A nanobody against a DUF2922 family protein

The target was a DUF2922 family protein, or possibly one domain of it: MEKKTLQMVFTTQGGSTMTISVNDPKSNLTDNEVKSAMEELITLGVFTSSTGDPIAKKSAQIITQTTQELSLA

The starting binder was a nanobody, numbered here sequentially along its chain: QVQLVESGGGLVQAGGSLRLSCAASGRTGSKYPEGWFRQAPGKERESVAAINFYGDNTHYADSVKGRFTISRDNSKNTVYLQMNSLKPEDTAVYYCAAFLLVDAPRGRFDVYWGQGTQVTVSS

Co-folded model of the target and the binder:
């Protein structure tokens, strides 16, 4: 069983990071769609953290986890 | 664990109004922003409006400014989108999203989406 998570990492006003994660992103997600989504999230201006608001894109990755269930019968 | 349920969508004539609601259930105790997004057929999902937890900071897409108002009632765990002066180009599936803070020291948010509610504006 395969599970995917999109992680979008931003730099904050105070020089630290903020991560926004989306479970089960669409299978044909392009780099440009992720860039646009991250820019849109910065523009919303509704996020805050102990080190301030997100101000720039830092990185993004799709993490894939595969689970194999073992038989214990 | 957190479920978001949108309601209030439907068919309305151009110039009409609808009020969308996004009720959250489950784990809802953290301070989280919410937003309304929409997706028309053949287009990418786009932000419509967003609101911080306290309700004192909002954002609107240029295409809806002056027509749509986002608000929240934290006692009911509900966010609203009042849509006035609706146009056919507002036709889309509207999704609410909550950005739940899951690791405050690391500034990590997980996004939870509702299933969407259809808004259709006839000319």
């Amino acid at each position: 069983m395969e599970k995917k998570t999109l992680q979008m990492v931003f730099t904050t006003q105070g020089g630290s990071t903020m991560t926004i994660s989306v479970n089960d992103p669409k299978s044909n997600l392009t780099d440009n769609e992720v860039k646009s989504a991250m820019e849109e999230l910065i523009t919303l201006g509704v996020f805050t953290s102990s080190t301030g608001d997100p101000i720039a894109k830092k990185s993004a990755q799709i993490i894939t986890q595969t689970t194999q269930e073992l038989s214990l019968a | 664990q957190v479920q978001l349920v949108e309601s209030g969508g439907g068919l309305v004539q151009a110039g009409g109004s609808l009020r969308l609601s996004c009720a959250a259930s489950g784990r809802t105790g953290s301070k989280y922003p919410e937003g309304w997004f929409r997706q028309a057929p053949g287009k990418e999902r786009e932000s419509v409006a967003a609101i911080n937890f306290y309700g004192d900071n909002t954002h609107y897409a240029d295409s809806v400014k002056g027509r749509f108002t986002i608000s929240r009632d934290n006692s009911k765990n509900t966010v609203y989108l009042q849509m006035n002066s609706l146009k056919p180009e507002d036709t889309a599936v509207y999704y609410c999203a909550a950005f739940l803070l899951v690791d405050a020291p690391r500034g990590r948010f997980d996004v939870y989406w509702g299933q969407g509610t259809q808004v259709t504006v006839s000319s």

The site combined a target strand (T17 to N23), helical residues including E40, L41, T43 and L44, and a loop bearing G45, V46, F47 and D53. The binder's CDR3 ran alongside the strand, while CDR1 and CDR2 faced the loop and helix. Nothing described here was measured, and every structure and outcome is a prediction. Each variant was compared with the parent sequence, the best design up to that point.

The first variant combined H59F and V111N. In CDR2, H59 lay against target T43 and L44 and hydrogen-bonded to the T43 backbone; in CDR3, V111 paired backbones with target S21 and touched V22. The predicted outcome was a large loss of binding. No reliable complex emerged. Removing a polar ring or making a hydrophobic contact polar could each have been responsible.

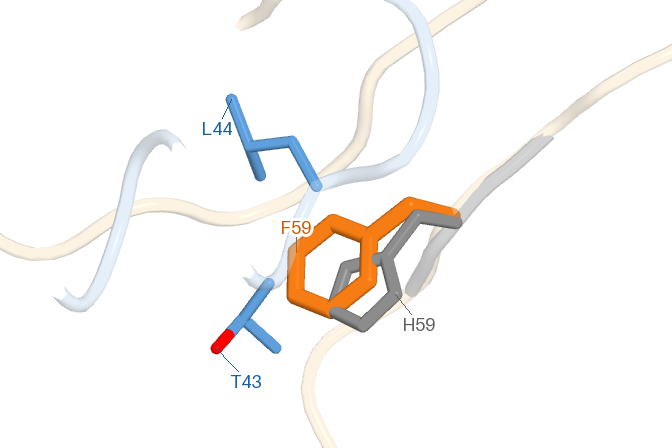
H59F overlaid on the parent's pose near target T43 and L44, with the old side chain gray, the new one orange and target residues blue. In every panel, a dashed line is a polar contact in that particular model; the text counts only contacts that most of the models share.

N52W and F99N came next. N52 in CDR2 grazed target V46, while F99 in CDR3 nestled among target I20, L41 and F47. Predicted binding strength was far below the parent's, and the placement became uncertain. Asparagine probably suited that hydrophobic cluster poorly, although the bulky tryptophan may also have interfered.

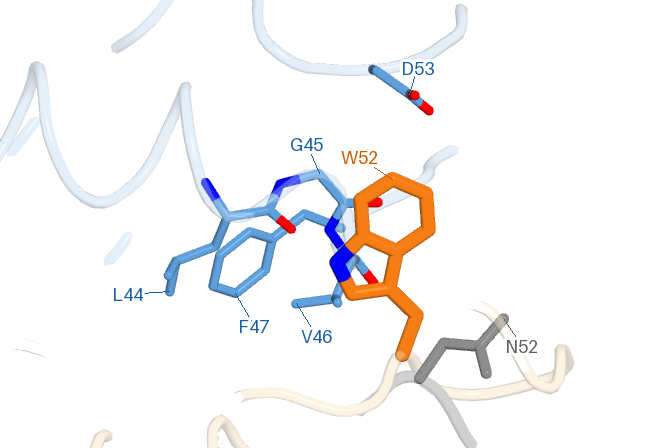
N52W overlaid on the parent's pose beside target residues L44 to F47 and D53.

A50L was examined with R106I. A50 in CDR2 rested against target L44 and V46, and R106 in CDR3 brushed target T17. Modelled binding was greatly diminished. With no dependable structure, this variant could not distinguish between the edits.

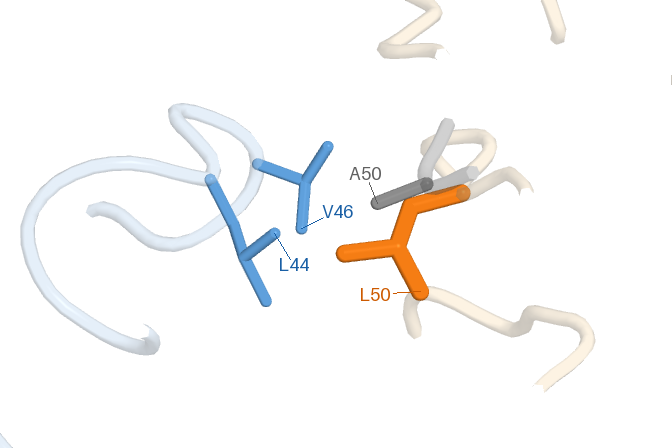
A50L beside target L44 and V46.

A50L was then made alone, replacing the methyl group that met target L44 and V46. The result was much poorer predicted binding, again without a credible complex. This edit was therefore sufficient for the damage, probably because the space was too tight for leucine.

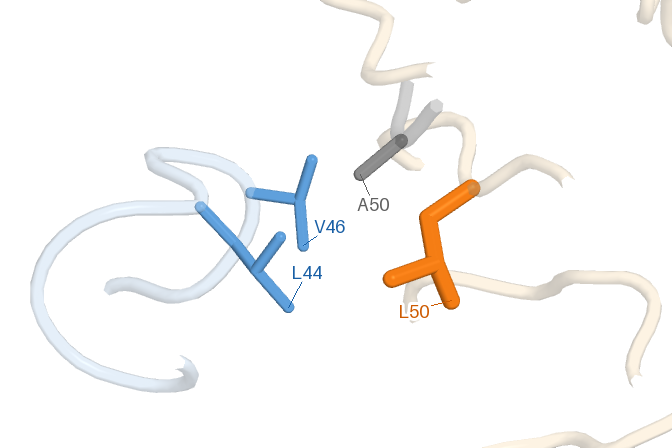
The single edit A50L with target L44 and V46.

Another variant paired A50P, at the same contact, with G107V in CDR3, where glycine shared a backbone hydrogen bond with target T19. Set against the parent, its computed binding was far inferior and its position unresolved. Proline could have distorted the binder's strand, or valine could have restricted a backbone shape that glycine allowed.

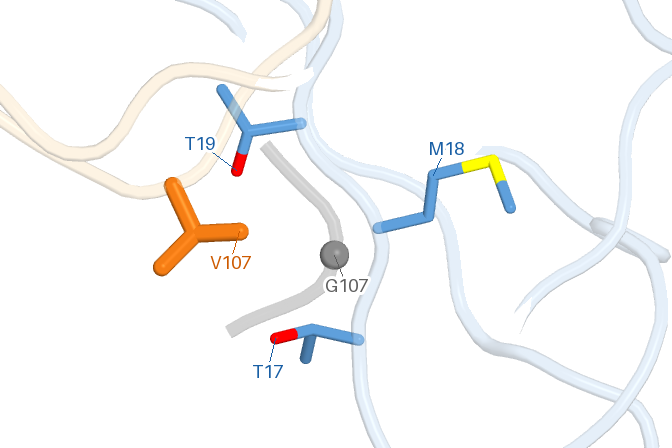
G107V overlaid on the parent's pose near target T17, M18 and T19.

D110Q changed a CDR3 aspartate that only skimmed target S21. The outcome was a predicted gain in binding, and the variant became the parent. Q110 lay against S21 and hydrogen-bonded to its backbone, although binder F99 lost contact with target I20. The longer, neutral amide, able to donate hydrogen bonds, probably suited the strand better.

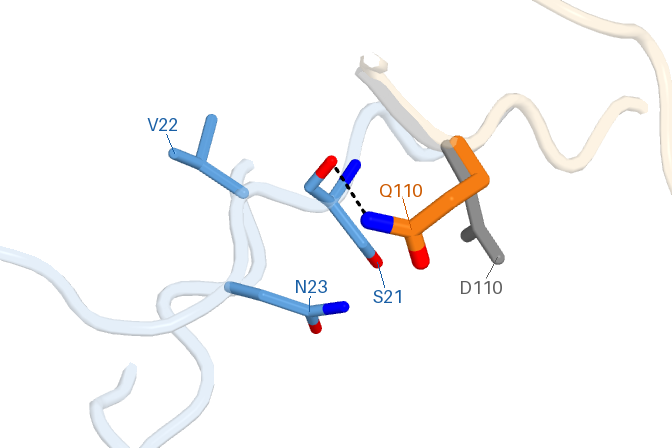
D110Q beside target S21, V22 and N23.

N57R and F109V followed. N57 in CDR2 hydrogen-bonded to the target G45 backbone; F109 in CDR3 covered target M18 and I20 and paired backbones with T19 and S21. Predicted binding strength exceeded the parent's, and both edits were carried forward. R57 kept the G45 bond and added a salt bridge to target D53, while V109 preserved the phenylalanine's contacts. Binder N52 settled against target V46, and H59 lost its bond to T43. The salt bridge was a plausible cause, but neither edit was tested alone.

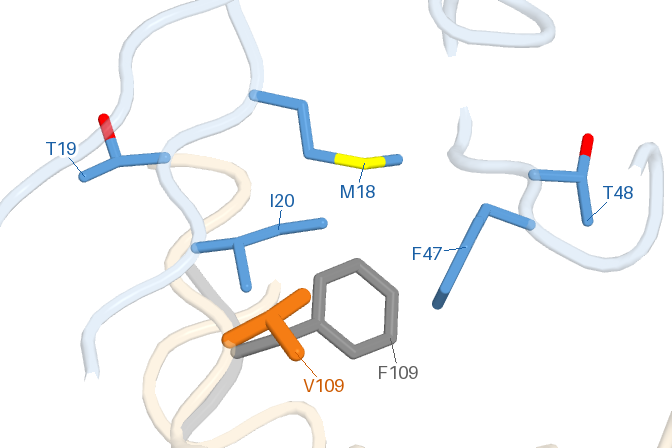
F109V with target M18, T19, I20, F47 and T48.

R108S was examined with Q110Y. R108 in CDR3 scarcely reached target T19, and Q110 held its bond to S21. Modelled binding fell sharply. S108 contacted T19 and Y110 lay over target S21 and N23, but the glutamine's bond disappeared, as did the G107 bond to T19 and the V109 contact with M18. The new contacts apparently could not compensate for looser strand pairing.

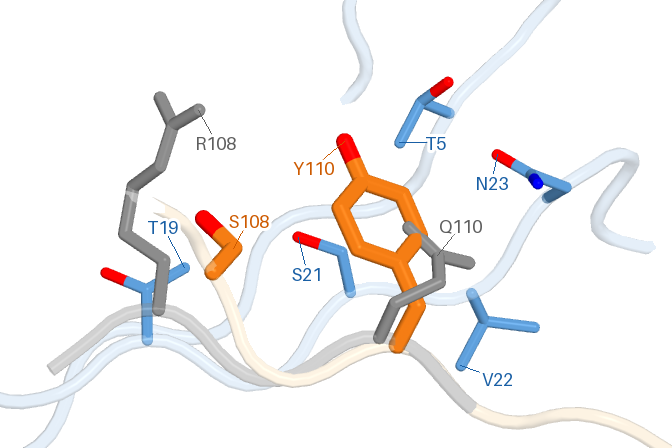
Q110Y and R108S with target T5, T19, S21, V22 and N23.

N52S and V109W altered the residue touching target V46 and the one covering target M18 and I20. On balance, predicted binding was about the same, and the parent was retained. W109 kept its backbone bonds and also reached target F47 and T48, to which R57 now hydrogen-bonded, while S52 nearly lost V46. Either the effects cancelled or the extra contacts added little.

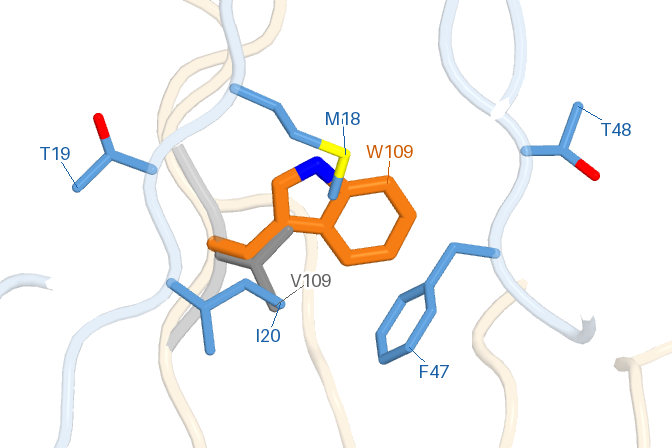
V109W with target M18, T19, I20, F47 and T48.

I51V came with F99I. I51 in CDR2 made marginal contact with target V46, and F99 sat against target L41 and F47. Compared with the parent, this variant's computed binding was far weaker, with no trustworthy placement. Although the mild I51V edit could not be excluded, the result suggested that hydrophobicity alone was insufficient at binder position 99.

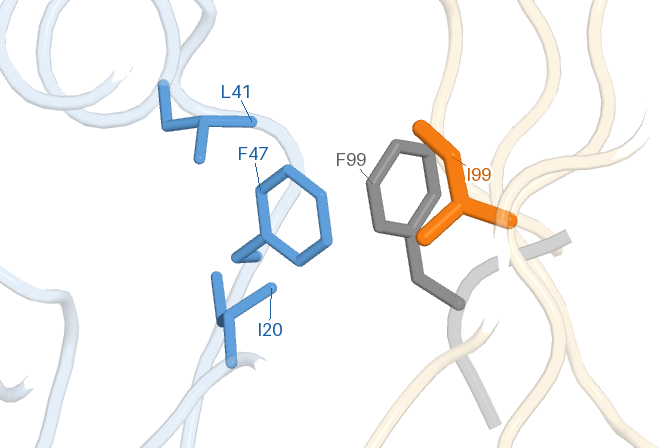
F99I near target I20, L41 and F47.

R57F and F99M replaced the partner of target G45 and D53 and the ring beside target L41 and F47. The predicted outcome was a large loss of binding, and the model settled on no clear arrangement. Phenylalanine could not form a salt bridge, and flexible methionine may have filled the ring's place poorly.

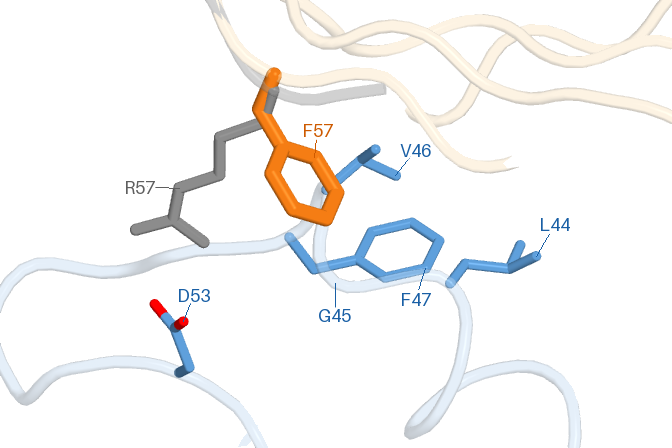
R57F overlaid on the parent's pose near target L44 to F47 and D53.

R57N restored the original asparagine opposite target G45 and D53, while Q110K replaced the glutamine bonded to target S21. Predicted binding strength was far lower than the parent's. N57 kept the G45 bond and H59 regained its bond to T43, but the salt bridge was gone and K110 only grazed target S21 and N23. Both losses probably mattered, in unknown proportions.

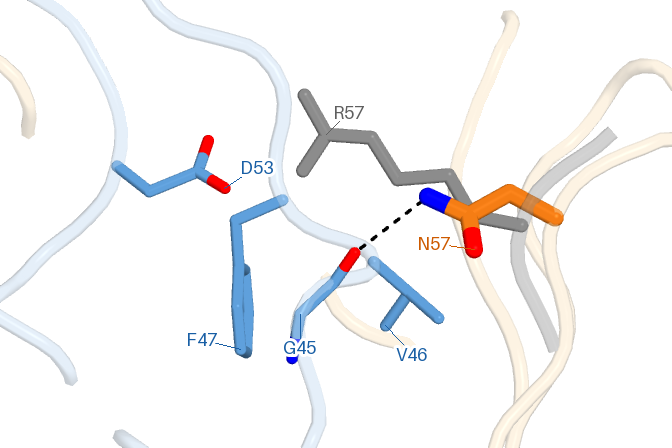
R57N with target G45, V46, F47 and D53.

P33A and E34V were examined in CDR1, where P33 touched target V46 and F47 and E34 had no persistent target contact. Modelled binding was enhanced, and this variant became the parent. A33 touched only F47, V34 remained out of steady contact, and binder F99 regained target I20. These contacts did not clearly explain the gain, which may have reflected a rearrangement within the binder.

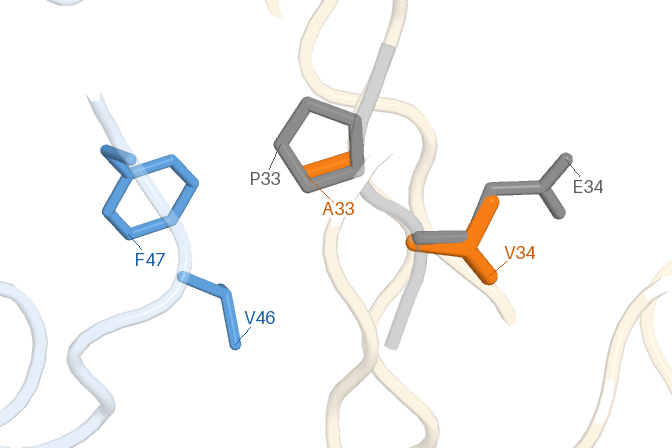
P33A and E34V with target V46 and F47.

F99Q and R106K changed the ring among target I20, L41 and F47 and the arginine brushing target T17. The result was much poorer predicted binding, without a reliable complex. As R106K conserved a peripheral charge, the polar amide in the hydrophobic cluster was the likelier cause.

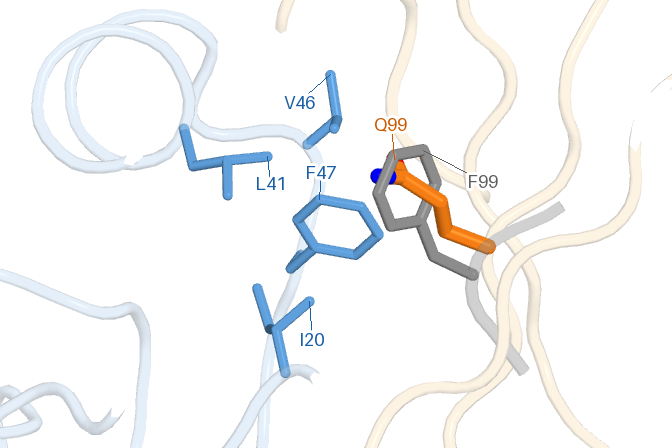
F99Q near target I20, L41, V46 and F47.

R57A was combined with V111Y. R57 engaged target G45 and D53, and V111 met target S21 and V22. Against the parent, computed binding was far inferior and the placement uncertain. Alanine could not make the salt bridge, and tyrosine may have fitted poorly where a compact hydrophobic residue had served.

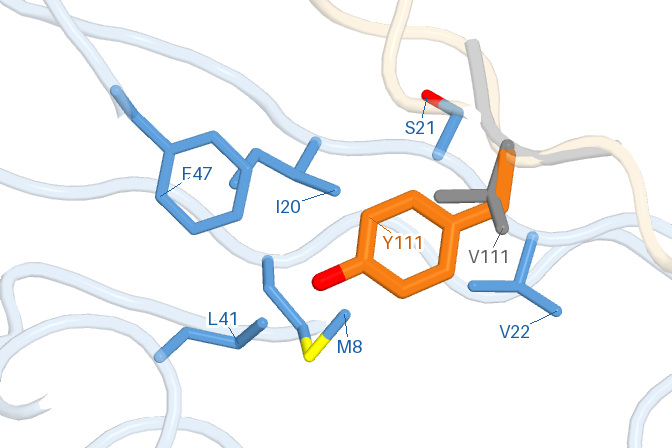
V111Y overlaid on the parent's pose near target M8, I20, S21, V22, L41 and F47.

F99I was also paired with G107D, changing the ring among target I20, L41 and F47 and the glycine bonded to target T19. The predicted outcome was a large loss of binding, with no convincing structure. Both positions had featured in earlier losses, but neither was ever edited alone.

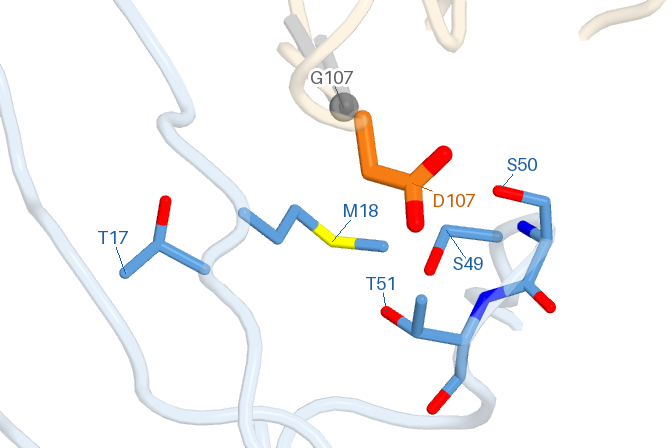
G107D overlaid on the parent's pose near target T17, M18, S49, S50 and T51.

The best design carried P33A, E34V, N57R, F109V and D110Q. It had a confidently modelled interface and was predicted to bind far better than the starting nanobody: QVQLVESGGGLVQAGGSLRLSCAASGRTGSKYAVGWFRQAPGKERESVAAINFYGDRTHYADSVKGRFTISRDNSKNTVYLQMNSLKPEDTAVYYCAAFLLVDAPRGRVQVYWGQGTQVTVSS

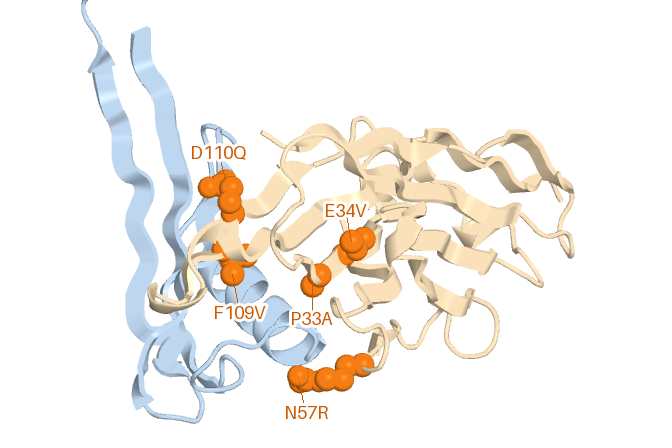
The final complex, with the target pale blue, the binder pale orange and side chains that differ from the start as orange spheres.

The predictions favored a CDR3 that paired backbones with target T19 and S21, using glycine at binder position 107, a hydrophobic residue of almost any size at 109, glutamine at 110 and valine at 111. They favored phenylalanine at binder position 99 against target I20, L41 and F47, alanine at 50 against target L44 and V46, and arginine at 57 reaching target G45 and D53. Binder A33 with V34 was preferred beside target F47, while H59 on the target helix and framework S47, hydrogen-bonded to target E40, completed the interface. The clearest thing to avoid was added bulk at binder position 50. On the weaker evidence of paired edits, the predictions also disfavored replacing binder F99, G107 or V111, removing the charge at 57, and placing tyrosine or lysine at 110.